# Reading an antibody interface with a DUF6916 protein

The starting design is an antibody Fv modelled against a DUF6916 domain-containing protein from Oxalobacteraceae, where it sits across a helix and neighbouring strands and loops.

Target: MTISLEQVHPLIGNKFQLETSNGVMHLELVEAEERPRRGIPENFRTPLLLIFAGSSRQPLAQDNYFVEHPALGRHVWTIAPTLADHAKGQYQRPHEDGGTCVYYQVFFN

Starting design: VH: QVQLVQSGAEVKKPGASVKVSCKGSGYSIRRSLVHWVRQAPGQRLEWIGEIVPFVSFTKYNQKFKGRVTLTVDISASTAYMELSSLRSEDTAVYYCARIYFYRKGREIDIIWGQGTLVTVSS VL: DVVMTQSPLSLPVTPGEPASISCRSSQSLSYPYSPLRLNWYLQKPGQSPQLLIYGVSNRASGVPDRFSGSGSGTDFTLKISRVEAEDVGVYYCMQHNDYSATFGQGTKVEIK

The two are predicted to dock like this:
């Protein structure tokens, strides 16, 4: 399924389920925005950037993960760690599990 | 200017169903979250449920246990709430509210309908 | 279900004086990035509700800066620094999570 901004904007603050080798964890969707095309060919989509918050107690390496939300179904997304600049100063916020928030991006071309 | 216009007042008998519509103008329903809320006379606001229109994803207040159905007609920019097996306790003003998301989804605005009185009397 | 408990339920005020309304949840409100996590609404007499504060502390568009929200965990507060006559009505807090949304009982603000 092609993920669109219209699908994900109302899901800001929702938890997305992630399957890892160590079991199931959750990421919170923090931001969603379309990025400038900057000369990419017309047959390519407008870039879409998602930012997720996770816990420092369950850090993720950049990889492909099974990601699920009841509204969107199950997908395989490439998730990569990112810096607080995408999250607008939310770096080092407390996480509900007692750790700190760490952030990830998912980018669709 | 964006406005939500709800269908008119209804009088129903116990056991019947009612379907309230909520039509928006000015903005697309696509980038919204639609809440349905009711208020019985002299009582507090009570959340009925919500729908994410583009994916038709719903959440319901368990109090209504399968009596409520939320739907959307995206092309008509209209949300619907259907409540079945009506009881006298369902007499209330029913509101729709659309929540719109801005600035990467971190900011919102909410637009309310004018309310629809549903009266259930034997 | 998350139960939201407001206090006071009735709040008579004198214009120009501050007012404070408390909202307590039966469990800690997670989802710190959700703009729907904890909202405050005002329902003026005979009107639909209107949004005052979203995401605990953000003022909605057009809402005067005499309104402020704060809180964390289970305890949340709406403050009005100087009450005006137009501020009368019933104030509701509302939480939202993965499963449901829940209103408080409402706090009726009236001029003494």
């Amino acid at each position: 399924m092609t993920i669109s901004l219209e699908q994900v904007h109302p899901l800001i603050g929702n938890k997305f389920q992630l399957e890892t080798s160590n079991g199931v964890m959750h990421l919170e969707l923090v931001e969603a925005e379309e990025r400038p095309r900057r000369g990419i060919p017309e047959n390519f989509r407008t870039p879409l950037l998602l930012i997720f918050a996770g816990s420092s107690r369950q850090p993720l390496a950049q990889d492909n993960y099974f990601v699920e939300h009841p509204a969107l179904g199950r997908h395989v997304w490439t998730i990569a760690p990112t810096l607080a600049d995408h999250a607008k100063g939310q770096y080092q916020r407390p996480h509900e599990d007692g750790g700190t928030c760490v952030y990830y991006q998912v980018f669709f071309n | 200017q964006v406005q939500l216009v709800q269908s008119g007042a209804e009088v129903k008998k116990p056991g019947a169903s009612v379907k309230v519509s909520c039509k928006g103008s000015g903005y697309s329903i696509r980038r919204s979250l639609v809440h349905w809320v009711r208020q019985a006379p002299g009582q507090r606001l009570e959340w009925i449920g919500e729908i994410v229109p583009f994916v038709s994803f719903t959440k319901y207040n368990q109090k209504f246990k399968g009596r409520v159905t939320l739907t959307v007609d995206i092309s008509a920019s209209t949300a619907y709430m259907e409540l079945s097996s009506l009881r006298s306790e369902d007499t209330a003003v029913y509101y729709c509210a659309r929540i719109y998301f801005y600035r990467k989804g971190r900011e919102i605005d909410i637009i309310w309908g004018q309310g629809t009185l549903v009266t259930v009397s034997s | 279900d998350v139960v939201m408990t407001q206090s006071p339920l009735s709040l008579p005020v004198t214009p120009g004086e501050p007012a404070s309304i408390s909202c307590r949840s039966s469990q800690s409100l997670s989802y710190p990035y959700s703009p729907l996590r904890l909202n405050w609404y005002l329902q003026k007499p005979g009107q639909s509700p209107q949004l005052l504060i979203y995401g605990v502390s953000n003022r909605a568009s057009g809402v005067p800066d005499r309104f402020s929200g704060s809180g964390s965990g289970t305890d949340f507060t709406l403050k009005i620094s100087r009450v005006e006559a137009e501020d009368v009505g019933v104030y509701y807090c509302m939480q939202h999570n993965d499963y449901s949304a829940t209103f408080g009982q409402g706090t009726k603000v009236e001029i003494k």

Every structure and binding outcome here is computed, and none is measured. H: and L: mark the binder's heavy and light chains, each numbered sequentially; target residues have no prefix.

H:Arg31, H:Val52, H:Phe54 and H:Phe101 cover the helix between Glu6 and Pro10, while H:Phe57 rests against His69, Pro70 and Ala71. H:Lys104 and H:Arg106 face the acidic strand bearing Glu31 and Glu33. L:Tyr31 and L:Tyr33 both lie against Glu28.

## 1. H:Lys104 and H:Arg106

What happens with alanine in place of H:Lys104 and serine in place of H:Arg106?

Prediction: The modelled interaction gets much weaker. These CDR-H3 residues originally form salt bridges with Glu33 and Glu31, respectively, and the mutant has no reliable placement. Lost charge pairing is the likely cause, though the two replacements cannot be judged separately.

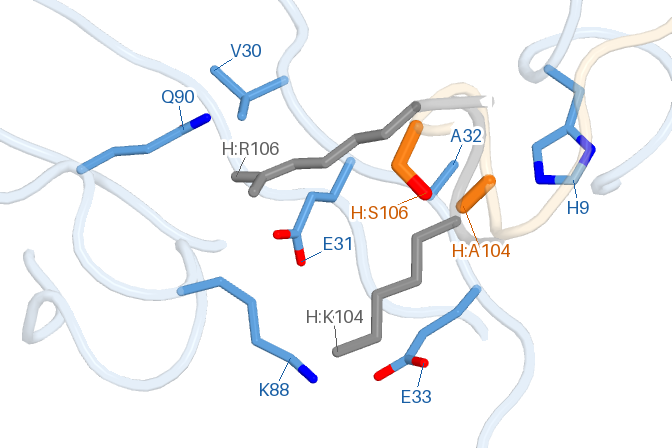
Alanine at H:104 and serine at H:106 are overlaid on the earlier pose near Glu31 and Glu33, with old side chains gray, new ones orange and target residues blue. These views use one predicted model apiece and draw its polar contacts as dashes; a bond that most other predictions lack is treated as absent in the text.

## 2. H:Ser32 and H:Phe54

How does the design fare with arginine in place of H:Ser32 and valine in place of H:Phe54?

Prediction: The pair is predicted to diminish binding greatly. The serine in CDR-H1 only grazes Pro10, and the phenylalanine in CDR-H2 leans on Gln7. The mutant's pose is too uncertain to show which replacement is responsible.

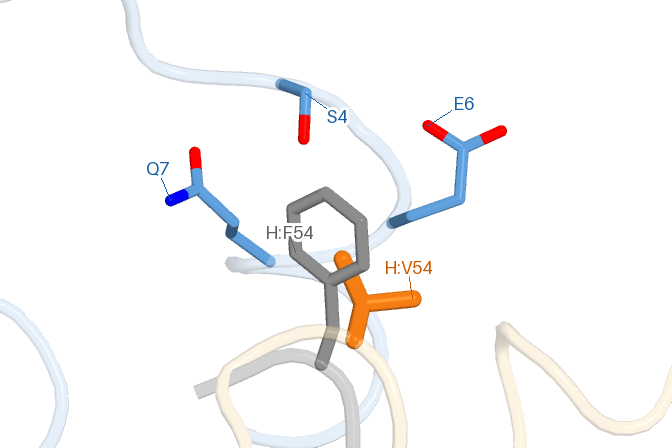
Valine in place of H:Phe54 is shown with Ser4, Glu6 and Gln7.

## 3. L:Tyr31

What does asparagine in place of L:Tyr31 do?

Prediction: Computed binding weakens sharply. This CDR-L1 tyrosine lies against Lys15 and Glu28, whereas the mutant cannot be placed with confidence. A broad ring probably covers the carbon stems of those charged side chains better than a short amide can.

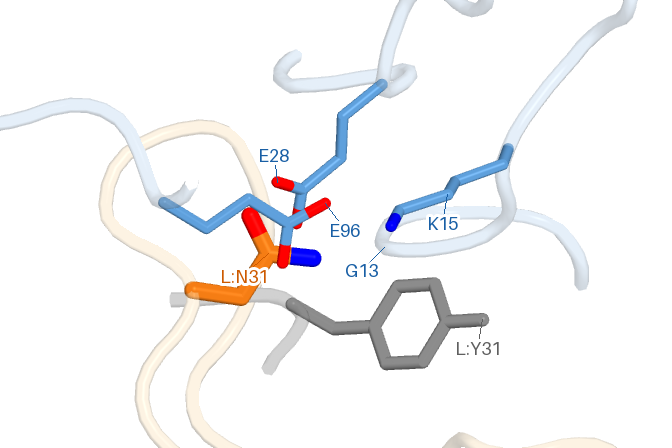
Asparagine in place of L:Tyr31 is overlaid on the earlier pose near Lys15 and Glu28.

## 4. H:Phe57

What follows from leucine in place of H:Phe57?

Prediction: The modelled interaction becomes far weaker. The CDR-H2 ring meets His69, Pro70 and Ala71, and no dependable pose emerges with leucine. Since both side chains are hydrophobic, the flat aromatic shape may be what matters.

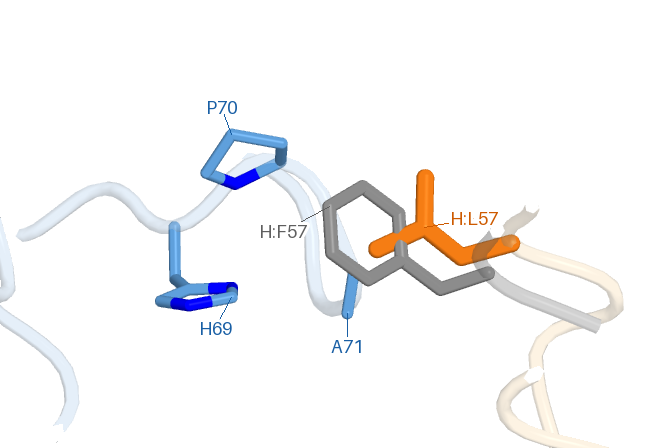
Leucine in place of H:Phe57 is overlaid on the earlier pose beside His69, Pro70 and Ala71.

## 5. L:Asp98

How about tyrosine in place of L:Asp98, in CDR-L3?

Prediction: This is expected to diminish binding severely. The aspartate only brushes Asn14 and Lys15, and the mutant's placement is unresolved. Such light contacts do not explain the loss, although added bulk or the removal of a negative charge near Lys15 could contribute.

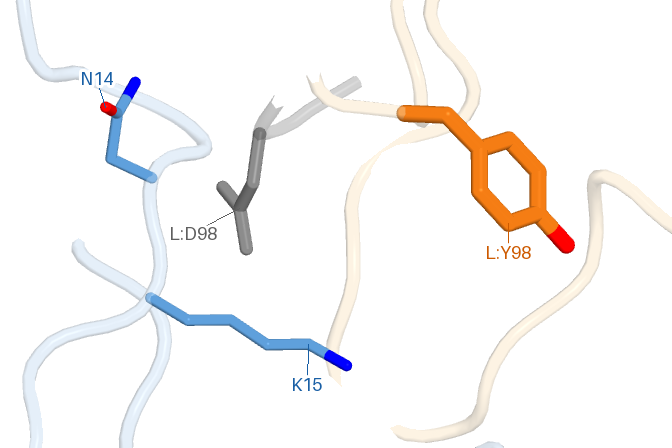
Tyrosine in place of L:Asp98 is overlaid on the earlier pose near Asn14 and Lys15.

## 6. H:Val52

What is the effect of aspartate in place of H:Val52?

Prediction: Binding gets much weaker in the model. This CDR-H2 valine sits against Pro10, while the mutant finds no convincing pose. Burying a carboxylate against a nonpolar ring would probably cost it water without supplying a polar partner.

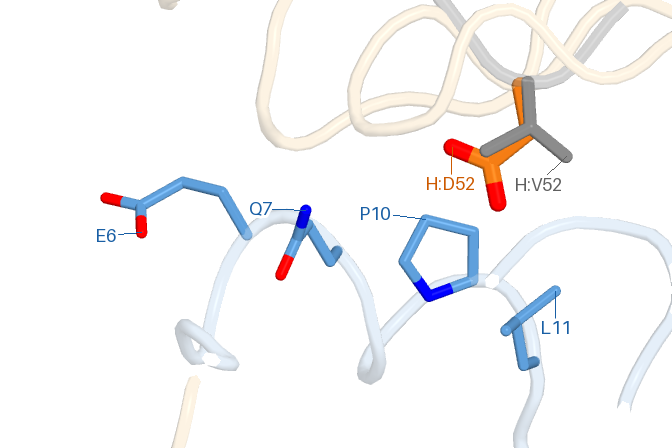
Aspartate in place of H:Val52 is overlaid on the earlier pose near Gln7 and Pro10.

## 7. L:Ser34

Does alanine in place of L:Ser34 change anything?

Prediction: It is predicted to diminish binding greatly. The CDR-L1 serine lies against Gly13, and the mutant has no trustworthy placement. Only a hydroxyl is removed, and it makes no evident hydrogen bond to the target, so the contacts leave this result unexplained.

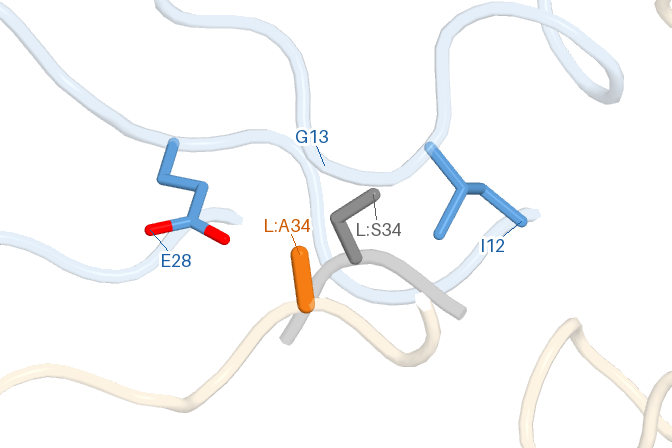
Alanine in place of L:Ser34 is shown with Ile12, Gly13 and Glu28.

## 8. H:Phe54 and H:Lys104

Still working from the starting design, what comes of alanine in place of H:Phe54 and arginine in place of H:Lys104?

Prediction: The modelled interaction gets much stronger, making this the best design so far. Alanine touches Glu6 as well as Gln7, the old ring's partner. Arginine keeps lysine's backbone hydrogen bond with Ala32 and forms salt bridges with both Glu31 and Glu33, where lysine bridges only to Glu33. Its broad guanidinium group plausibly suits the paired acids, but neither replacement can take sole credit. Both carry forward.

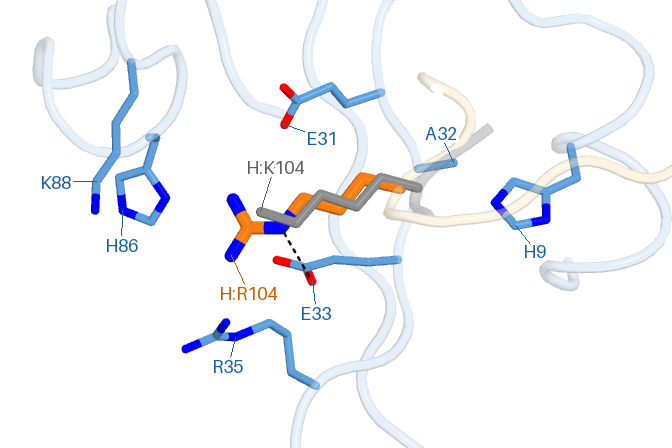
Arginine in place of H:Lys104 is shown with Glu31, Ala32 and Glu33.

## 9. H:Phe57

How does this new background respond to methionine in place of H:Phe57?

Prediction: Modelled binding is far weaker than in the best design so far. Here phenylalanine contacts Pro70 and Ala71, while methionine contacts His69 and Ala71. The binder shifts, H:Arg104 loses its backbone bond with Ala32, and H:Arg106 no longer rests on Glu31. Together with the leucine result, this suggests that the ring helps position the whole Fv.

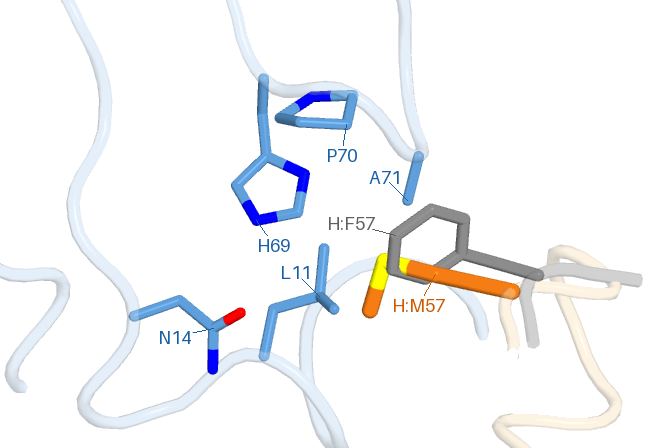
Methionine in place of H:Phe57 is shown with His69, Pro70 and Ala71.

## 10. H:Ser32

What about valine in place of H:Ser32?

Prediction: The modelled interaction gets weaker, so serine stays. Either residue just skims Pro10. Elsewhere, L:Pro32 gains contact with Glu28, but H:Arg30 loses a salt bridge with Glu6. The branched side chain may disturb how CDR-H1 presents that arginine.

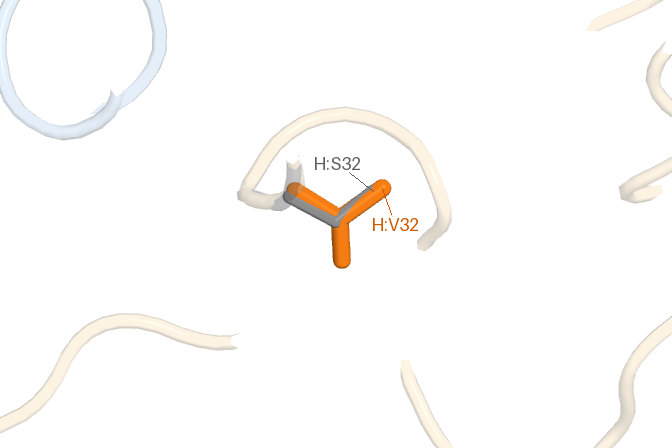
Valine in place of H:Ser32 is shown, with no target residue near enough to draw.

## 11. L:Pro32

Where does leucine in place of L:Pro32 lead?

Prediction: It is predicted to boost binding and joins the best design so far. Both residues make only glancing contact with Glu28, so the contacts do not account for the gain. Releasing proline's backbone constraint might let CDR-L1 settle more comfortably.

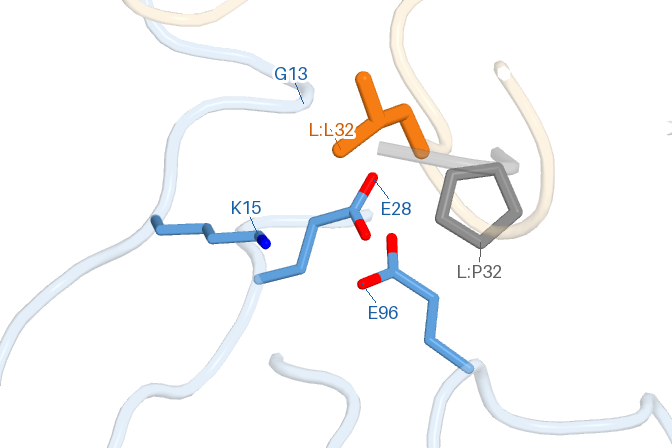
Leucine in place of L:Pro32 is shown with Lys15 and Glu28.

## 12. H:Tyr102 and L:Tyr33

What happens with glycine in place of H:Tyr102 and phenylalanine in place of L:Tyr33?

Prediction: The computed interaction gets stronger, and both replacements are kept. H:Tyr102 has no consistent target contact, while glycine grazes His9. Its neighbour H:Arg103 gains a backbone hydrogen bond to His9, plus packing and a salt bridge with Glu33, perhaps because glycine frees the loop.

L:Phe33 keeps the tyrosine's backbone bond to Glu28 and its contacts with Glu28, Val30, Ala53 and Arg93. It also reaches Cys101 and Tyr103, so this partly nonpolar patch may suit a ring without a hydroxyl. Either replacement, or both, could supply the gain.

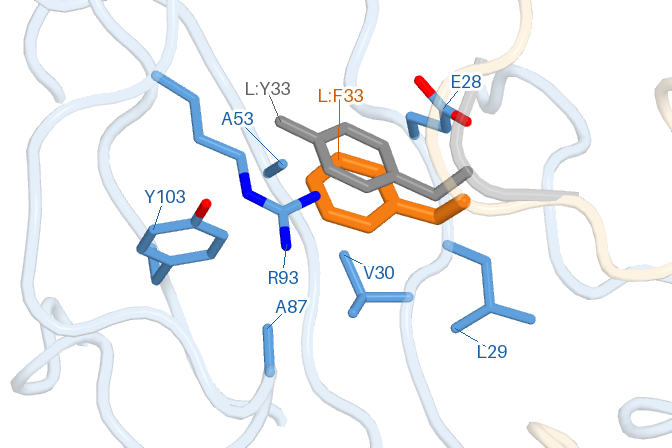
Phenylalanine in place of L:Tyr33 is shown with Glu28, Val30, Ala53, Arg93 and Tyr103.

## 13. H:Ser32

What does glycine in place of H:Ser32 do?

Prediction: Modelled binding stays about the same, and serine is retained. Glycine skims Pro10 just as serine does. Given the valine result, small size seems more important here than the hydroxyl.

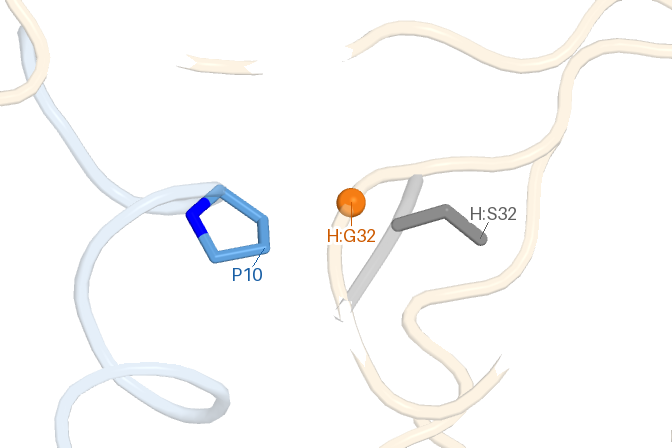
Glycine in place of H:Ser32 is shown with Pro10.

## 14. H:Leu33 and L:Tyr31

How do valine in place of H:Leu33 and arginine in place of L:Tyr31 fare?

Prediction: Together they are predicted to diminish binding sharply, and neither is kept. Valine preserves leucine's contact with Pro10, but arginine gives up tyrosine's contact with Lys15 and brings a positive charge near Arg93. The binder moves: H:Val55 gains Ala71 and H:Phe101 gains Leu5 and Glu6, while H:Ala54 leaves Gln7 and H:Arg103 loses its His9 bond and Glu33 packing. Repulsion and loss of the ring are plausible causes, though valine may contribute.

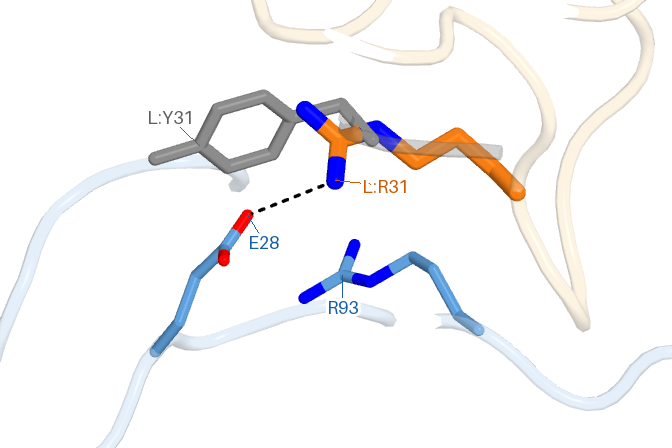
Arginine in place of L:Tyr31 is shown near Glu28 and Arg93, with the old binder overlaid on the new pose.

## What this target wants

The best design overall is mutant 12, with far stronger predicted binding than the start. It carries H:Ala54, H:Gly102, H:Arg104, L:Leu32 and L:Phe33.

Final design: VH: QVQLVQSGAEVKKPGASVKVSCKGSGYSIRRSLVHWVRQAPGQRLEWIGEIVPAVSFTKYNQKFKGRVTLTVDISASTAYMELSSLRSEDTAVYYCARIYFGRRGREIDIIWGQGTLVTVSS VL: DVVMTQSPLSLPVTPGEPASISCRSSQSLSYLFSPLRLNWYLQKPGQSPQLLIYGVSNRASGVPDRFSGSGSGTDFTLKISRVEAEDVGVYYCMQHNDYSATFGQGTKVEIK

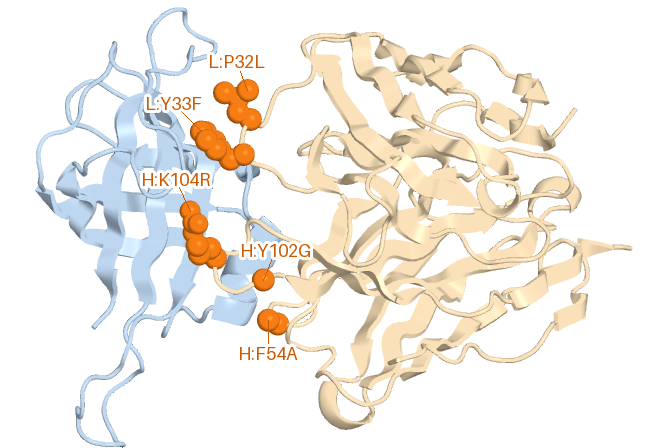
The final complex shows the target in pale blue and the binder in pale orange, with side chains that differ from the start as orange spheres.

The predictions favor positive side chains facing the target's acids: H:Arg103, H:Arg104 and H:Arg106 along Glu31 and Glu33, and H:Arg30 and H:Arg31 at Glu6. They favor nonpolar cover for Pro10 from H:Leu33, H:Val52 and H:Phe101. Aromatic rings are preferred at H:57 beside Pro70, at L:31 against Lys15, and at L:33 over Val30 and its neighbours.

They also favor a small residue at H:32, leucine over proline at L:32, and keeping L:Ser34 and L:Asp98. Alanine at H:54 and glycine at H:102 fit, though each is tested only in a pair. The changes to avoid, by these predictions, are stripping positive charge from CDR-H3, putting an acid against Pro10, bringing another positive charge near Arg93, and giving up the rings at H:57 and L:31.